# Minibinder variants against a Photobacterium damselae SMI1/KNR4 family protein

A phenylalanine ends the target sequence, taken from a *Photobacterium damselae* SMI1/KNR4 family protein, and marks one edge of the binding site. A 68-residue minibinder pairs its second strand with the target strand leading to this residue and sets two helices against that strand and the nearby loops.

Target sequence: MDKIREKLVSLGVNLHFLENESIYKVSNELPDKILMVIMSYRHSIIFENEIIYKPQYKTSLEDSNGDLSLETLWGLEDGNLNIFKLNDSLYHIGASKDYISIGESFGGNHVCLSKKDEGVYFFEHESEIIYKIFDSVDCFFDSLCIKNIDDKTKNMVAKSITLKF

Starting binder: MIRIRGSIPTPSVLEISRATHRELKRKIFFGGDPTPEEIDFYNALDLLLTLVQKKRPIKEFELELEPV

Predicted starting complex, target first:
Amino acid sequence: MDKIREKLVSLGVNLHFLENESIYKVSNELPDKILMVIMSYRHSIIFENEIIYKPQYKTSLEDSNGDLSLETLWGLEDGNLNIFKLNDSLYHIGASKDYISIGESFGGNHVCLSKKDEGVYFFEHESEIIYKIFDSVDCFFDSLCIKNIDDKTKNMVAKSITLKF
Amino acid sequence: MIRIRGSIPTPSVLEISRATHRELKRKIFFGGDPTPEEIDFYNALDLLLTLVQKKRPIKEFELELEPV
């Protein structure tokens, strides 16, 4: 089992795979180094736990503990969490094609891999600022952990919300 | 039932909101059978959390909480 798969299992992920024909279709659209990352899990992931990481390089978007969140990793299956559809959407709003989003950190911001180096980047889509956050994919996945939740709040659930602007 | 009203969510309100948002997201995107009400709730939570993260003003939110 590769290191990415081992990490994801430790975070509570049940792994899924697409058919080999689906893999062949997508290999022509991603650089091999990025495809190898996605092939470790294949199917999109929405984590069951709150997953956090401390970037090697600051983005100024970290919380008071220096943490960023990882909500979702894109996958190869058809649907709204497909890596090609998500990246098409980013490119249509002006994101650089030098970067490929592999997931959503939080609030519409993306974790991206570069076509030009080994770094991992954070894309703040509203400002279009891109931040280097890790030197490598291995550094990024090694940094992921489950956030400890206060005992008092884990026994509460939200039932409704009303917003006014 | 606990009702919390304000313009700036506390860290606890945010933690509970994120957990609920995550559960709804999984139901909606991973083959659950969400009701239209659950979809509306997810979208409202998503908006709250996005506005907070982006430090945009919220005139007022009202959140209903229950013990599990």
């Amino acid at each position: 089992m590769d290191k990415i798969r081992e990490k994801l299992v430790s975070l509570g992920v049940n792994l899924h795979f697409l058919e080999n024909e689906s893999i062949y279709k997508v290999s022509n659209e991603l650089p091999d180094k990025i495809l190898m990352v996605i092939m470790s899990y294949r199917h999109s992931i929405i984590f069951e736990n709150e997953i956090i990481y401390k970037p090697q390089y600051k983005t100024s978007l970290e919380d008071s503990n220096g943490d960023l969140s990882l909500e979702t990793l894109w996958g190869l299956e058809d649907g709204n969490l497909n890596i090609f559809k998500l990246n098409d959407s980013l490119y249509h709003i002006g994101a650089s094609k030098d970067y490929i989003s592999i997931g959503e950190s939080f609030g519409g911001n993306h974790v991206c891999l570069s076509k030009k180096d080994e770094g991992v980047y954070f894309f703040e889509h509203e400002s279009e600022i891109i931040y280097k956050i890790f030197d490598s994919v291995d550094c990024f996945f090694d940094s992921l952990c489950i956030k400890n939740i206060d005992d008092k709040t884990k026994n509460m659930v939200a039932k409704s919300i009303t917003l006014k602007f | 039932m606990i009702r919390i009203r304000g313009s700036i969510p506390t860290p606890s309100v945010l933690e509970i909101s994120r957990a609920t948002h995550r559960e709804l997201k999984r139901k909606i995107f991973f083959g659950g059978d969400p009701t239209p009400e659950e979809i509306d709730f997810y979208n409202a939570l998503d908006l709250l959390l996005t506005l907070v993260q982006k430090k945009r003003p919220i005139k007022e939110f009202e959140l209903e909480l229950e013990p599990v």

All structures and effects described here are computed, and none is confirmed by experiment. Each variant is made from the working design, the best binder so far, and compared with it. Substitutions always refer to the binder.

## 1. L47V

L47V is predicted to be neutral for binding. Like leucine, valine at this helix 2 position rests against target Leu163 and Phe165, so the smaller hydrophobic side chain appears sufficient. The working design keeps Leu47.

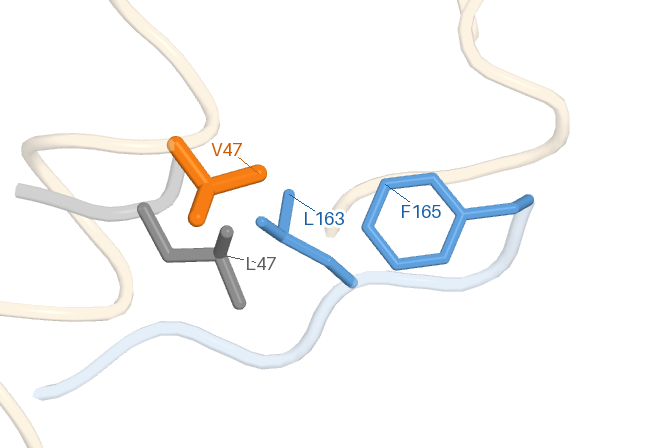
L47V beside target Leu163 and Phe165, with the old side chain in gray, the new one in orange and target residues in blue. These views use one predicted model apiece and draw its polar contacts as dashes; the description keeps to bonds found in a majority of the models.

## 2. E64I

Per the model, E64I probably does not alter affinity for the target. This strand 2 position loses a side-chain hydrogen bond to target Ser160 but retains backbone pairing with target Lys159 and Ser160, which may matter more. Glu64 stays in the binder.

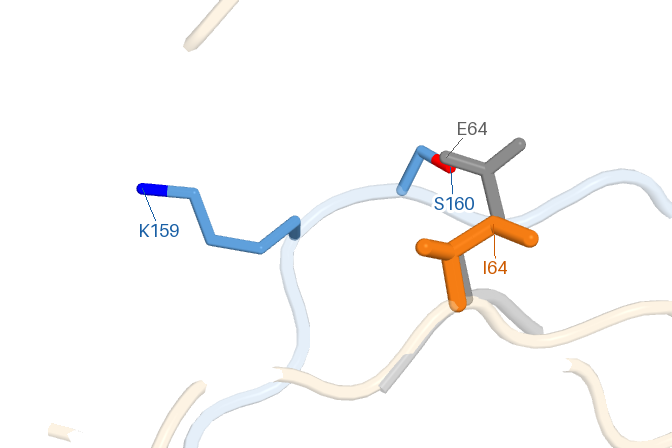
E64I with target Lys159 and Ser160.

## 3. F29L+E62L

F29L+E62L yields a binder predicted to be equivalent to the working design. In helix 1, Leu29 still touches target Ile46 and Leu81, although it falls short of Asn80. In strand 2, Leu62 preserves the backbone hydrogen bond to target Thr162. Neither substitution is carried forward.

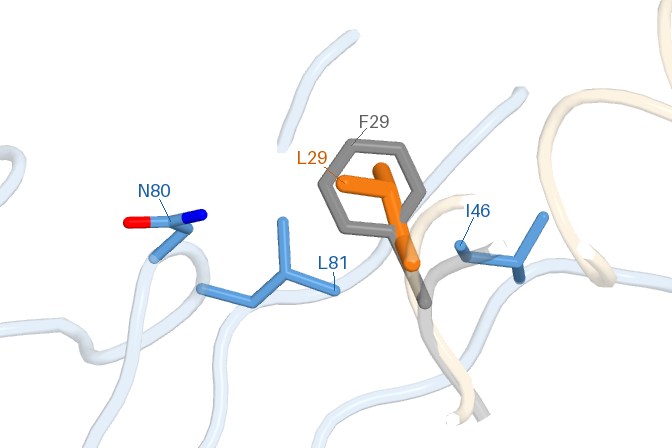
F29L with target Ile46, Asn80 and Leu81.

## 4. S12Q+V68M

With S12Q+V68M, predicted binding stays put. Gln12 in helix 1 lies against target Thr153, which serine only grazes. At the binder's C-terminus, methionine reproduces valine's contacts with target Asn155, Met156 and Val157. The working design is unchanged.

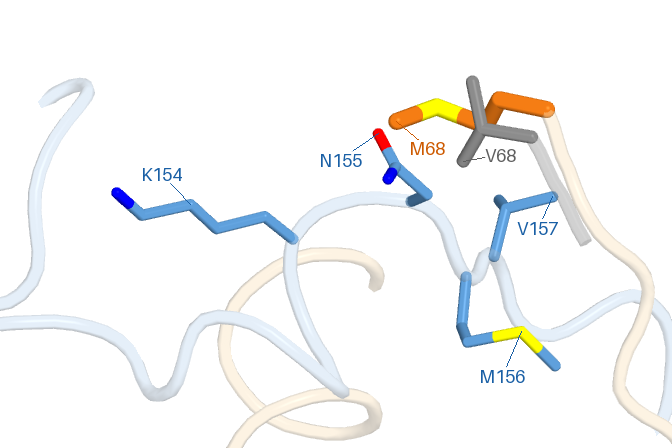
V68M with target Asn155, Met156 and Val157.

## 5. L63Y+L65F

The modelled interaction of the L63Y+L65F variant loses strength against the working design. In strand 2, Tyr63 keeps leucine's contacts with target Ala158 and Ile161, while Phe65 shifts from target Ala158 to Met156. The rings may be too bulky beside the paired strands, but their effects cannot be separated. Both are discarded.

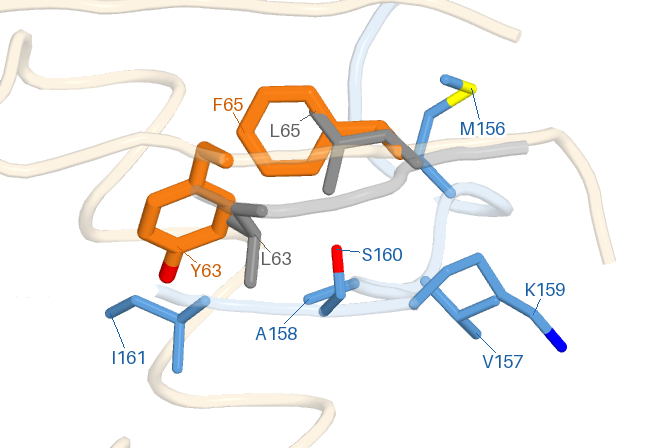
L63Y+L65F along the target strand from Met156 to Ile161.

## 6. Q53R+L65I

Q53R+L65I is predicted to be favorable for binding. Arg53 in helix 2 lies on target Phe106, as glutamine does. Ile65 in strand 2 extends leucine's contact with target Ala158 to Met156 and Val157, and its β-branched shape generally suits a strand. Elsewhere, binder Met1 and Arg18 now touch target Lys159 and Glu50, respectively. Either substitution could supply the gain, and both enter the working design.

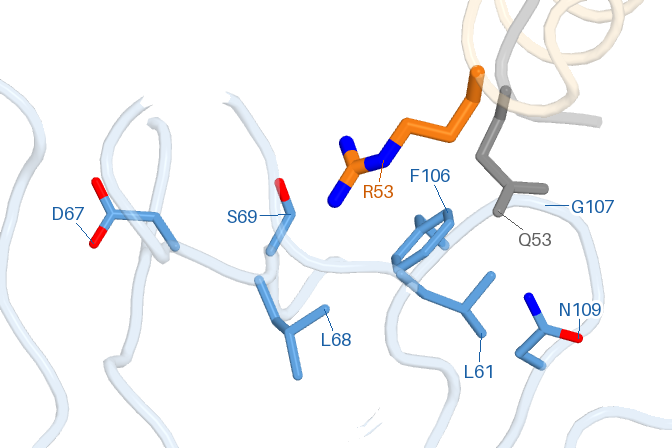
Q53R with target Ser69, Phe106, Gly107 and their neighbors.

## 7. R22W+F29K

Per the model, R22W+F29K probably lowers affinity for the target sharply. In the working design's helix 1, Arg22 lies along target Phe47, Asn49 and Glu50, and Phe29 covers target Ile46, Asn80 and Leu81. The variant cannot be placed reliably, so its contacts are unknown. Removing a positive charge from beside an acidic loop and putting one on a hydrophobic patch are both plausible costs. The pair is dropped.

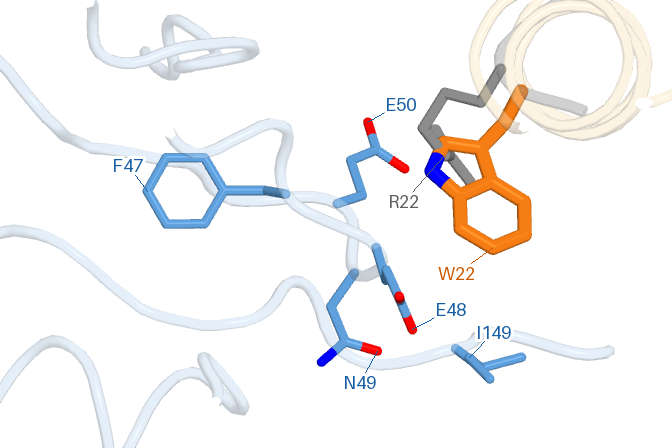
R22W with target Phe47, Glu48, Asn49, Glu50 and Ile149.

## 8. K54R

K54R yields a binder expected to match the working design. Arginine at this helix 2 position keeps lysine's salt bridge to target Glu126, adds one to Glu124, and hydrogen-bonds to target Asn109 and His125. The contacts do not explain why these additions bring no gain. The binder retains Lys54.

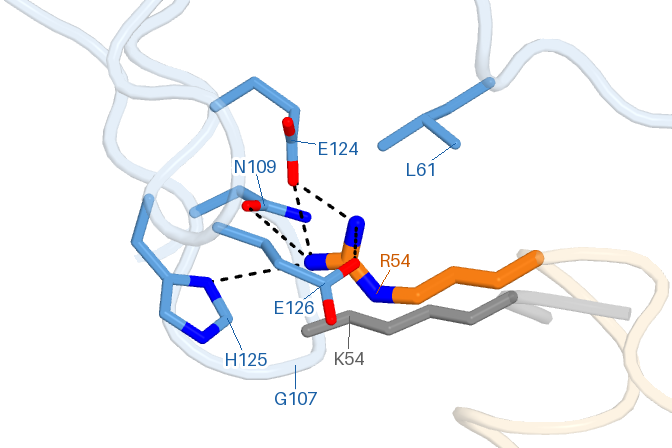
K54R with target Asn109, Glu124, His125 and Glu126.

## 9. L48V+R53Q

With L48V+R53Q, predicted binding goes down. Both helix 2 positions keep their partners: target Ile161 and Leu163 for Val48, and target Phe106 for Gln53. The shorter side chains may cover these surfaces less fully, and glutamine gives up a charge, but neither substitution is tested alone. Neither is kept.

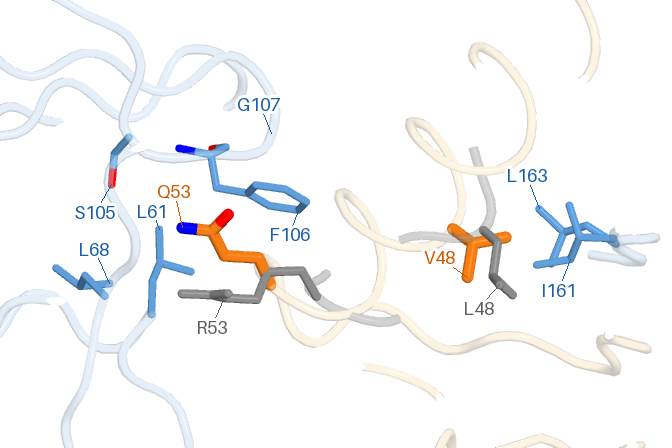
L48V+R53Q with target Phe106, Ile161, Leu163 and nearby residues.

## 10. I65V

The modelled interaction of the I65V variant keeps the strength of the working design. Valine loses touch with target Val157 but still meets Met156 and Ala158, suggesting that a smaller β-branched residue serves strand 2 about equally well. Binder Ile65 remains.

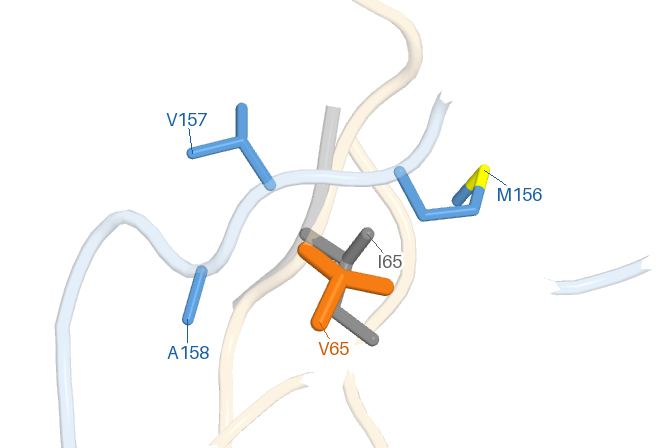
I65V with target Met156, Val157 and Ala158.

## 11. R22K+K59R

R22K+K59R is predicted to be strongly unfavorable for binding, although both charges are conserved. In helix 1, Lys22 hydrogen-bonds to the backbone of target Phe47 and touches Glu48, but loses arginine's contacts with Asn49 and Glu50. In strand 2, Arg59 keeps lysine's contacts with target Lys164 and Phe165 and adds a hydrogen bond to the latter's backbone. This points tentatively to binder position 22, where arginine's broad, flat tip may fit the loop better. Both substitutions are discarded.

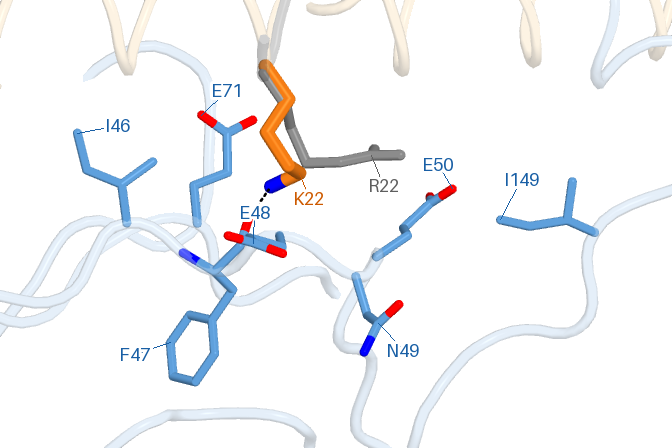
R22K beside the target loop from Ile46 to Glu50.

## 12. K25Y+E66W

Per the model, K25Y+E66W probably lowers affinity by a wide margin. Lys25 in helix 1 forms salt bridges with target Glu71 and Glu104, whereas tyrosine offers only hydrogen bonds, to Thr72 and Glu104, and no longer touches Ile46. In strand 2, Trp66 keeps backbone pairing with target Val157 but forfeits a salt bridge to target Lys159. Lost charge pairing is a likely cause, and the working design stands.

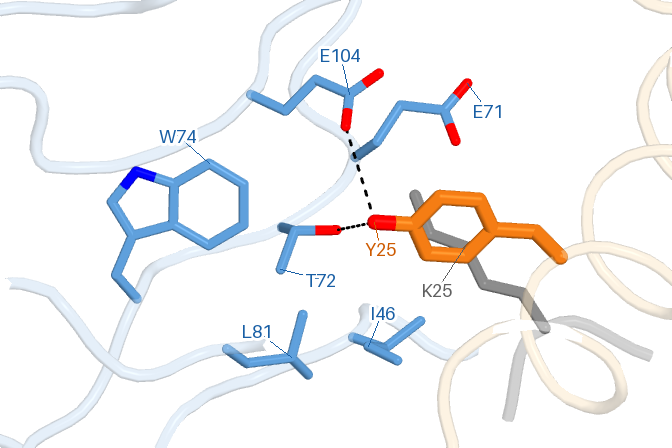
K25Y with target Ile46, Glu71, Thr72 and Glu104.

## 13. K54N

K54N yields a binder predicted to hold the target more tightly. This helix 2 position trades its salt bridge with target Glu126 for hydrogen bonds to target Asn109 and the Gly107 backbone. Nearby, binder Thr50 now meets target Gly107, and binder Arg53 forms a salt bridge with target Glu71. Since the long arginine brings no gain at position 54, the short amide may help by letting the helix settle closer. K54N joins the working design.

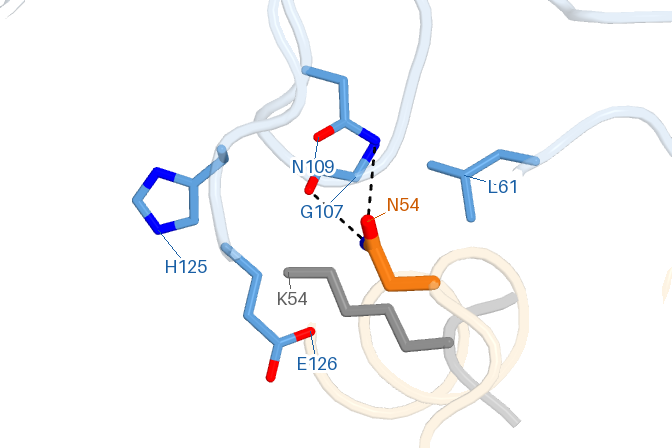
K54N with target Gly107, Asn109 and Glu126.

## 14. F41L+I65V

With F41L+I65V, computed binding stays level. Leu41 in helix 2 keeps target Lys159 and Ser160 but releases Ala158 and Ile161. Binder Leu45 takes up both, perhaps compensating. In strand 2, Val65 holds target Met156 and loses Val157. The pair is not adopted.

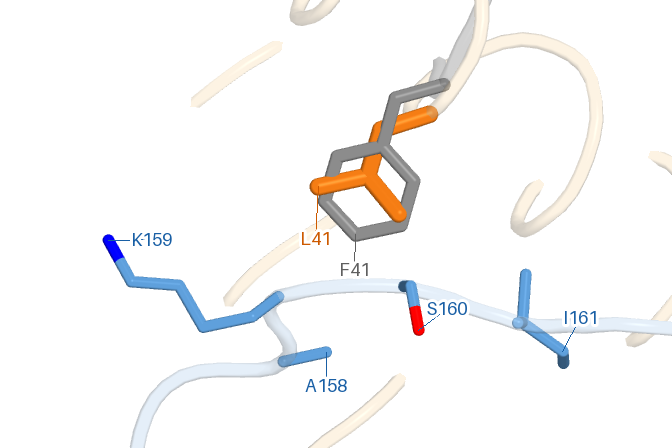
F41L with target Ala158, Lys159, Ser160 and Ile161.

## 15. I16D

The modelled interaction of the I16D variant loses much strength against the working design. Ile16 in helix 1 nestles against target Thr153, Met156 and Val157, while aspartate scarcely reaches Met156. Neighboring binder Glu15 also loses its hold on target Ile149 and Thr153. A short, charged side chain is probably too costly to bury on this largely nonpolar surface. The binder keeps Ile16.

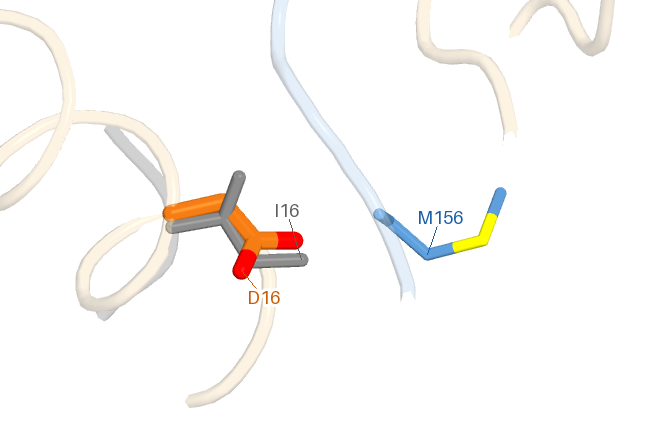
I16D near target Met156, with the old binder superimposed on the new pose.

## 16. E66D

E66D is predicted to be neutral for binding. In strand 2, aspartate keeps backbone pairing with target Val157 and still touches Lys159, but without the salt bridge. That bridge therefore seems dispensable, hinting that the loss in variant 12 stems from K25Y, although tryptophan's bulk is not excluded. Binder Glu66 stays.

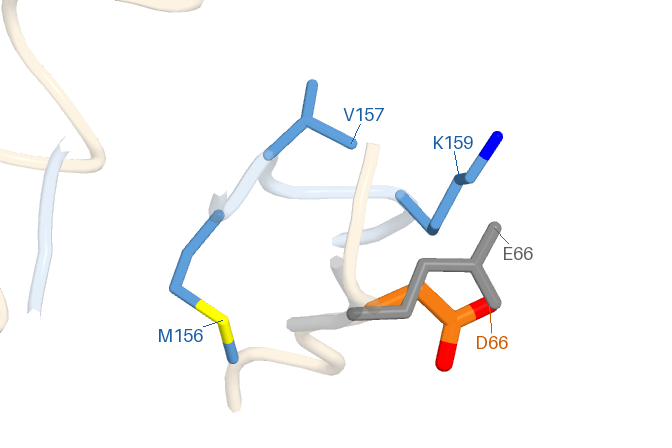
E66D with target Met156, Val157 and Lys159.

## 17. F41L+L48F

Per the model, F41L+L48F probably boosts affinity for the target. In helix 2, Phe48 presents a larger surface than leucine to target Ile161 and Leu163, while Leu41 again cedes target Ala158 and Ile161 to binder Leu45. Binder Ile58 also gains contact with target Leu163. F41L is part of a neutral pair in variant 14, so fuller packing by Phe48 is a plausible, though unisolated, explanation. Both substitutions are carried forward.

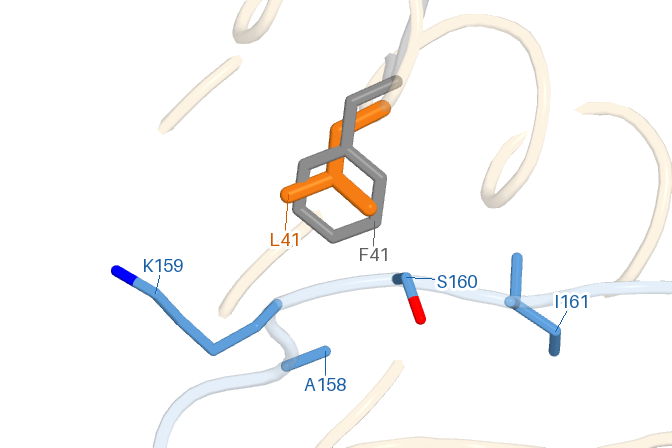
F41L along the target strand from Ala158 to Ile161.

## The resulting design

Variant 17 is the best overall. It carries F41L+L48F+Q53R+K54N+L65I and is predicted to bind far better than the starting binder, with a confidently modelled interface.

Final sequence: MIRIRGSIPTPSVLEISRATHRELKRKIFFGGDPTPEEIDLYNALDLFLTLVRNKRPIKEFELEIEPV

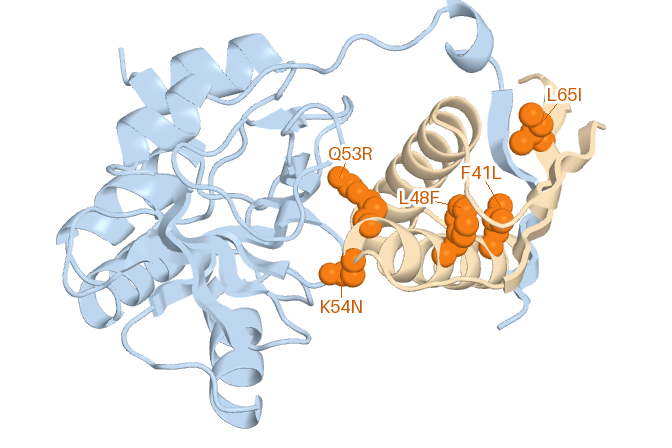
The whole final complex, with the target in pale blue, the binder in pale orange and side chains that differ from the start as orange spheres.

## What this target wants from a binder

The predictions favor a binder that pairs with the target's C-terminal strand and covers its nonpolar side chains. That means a hydrophobic residue such as isoleucine at binder position 16, a large one at 48 (phenylalanine, alongside Leu41), and isoleucine or valine at 65. Binder positions 62, 64, 66 and 68 bond through the backbone and each tolerates another side chain.

Toward the target's acidic residues, the favored binder keeps Arg22 and Lys25, with phenylalanine or leucine at 29 on the adjacent hydrophobic patch. These preferences, like that for binder Arg53 over target Phe106, rest on paired substitutions. At binder position 54, a short hydrogen-bonding amide is preferred to a long positive side chain.

The predictions disfavor aspartate at 16 and, less certainly, replacing Arg22 or Lys25, placing a charge at 29, or putting aromatic rings at both 63 and 65.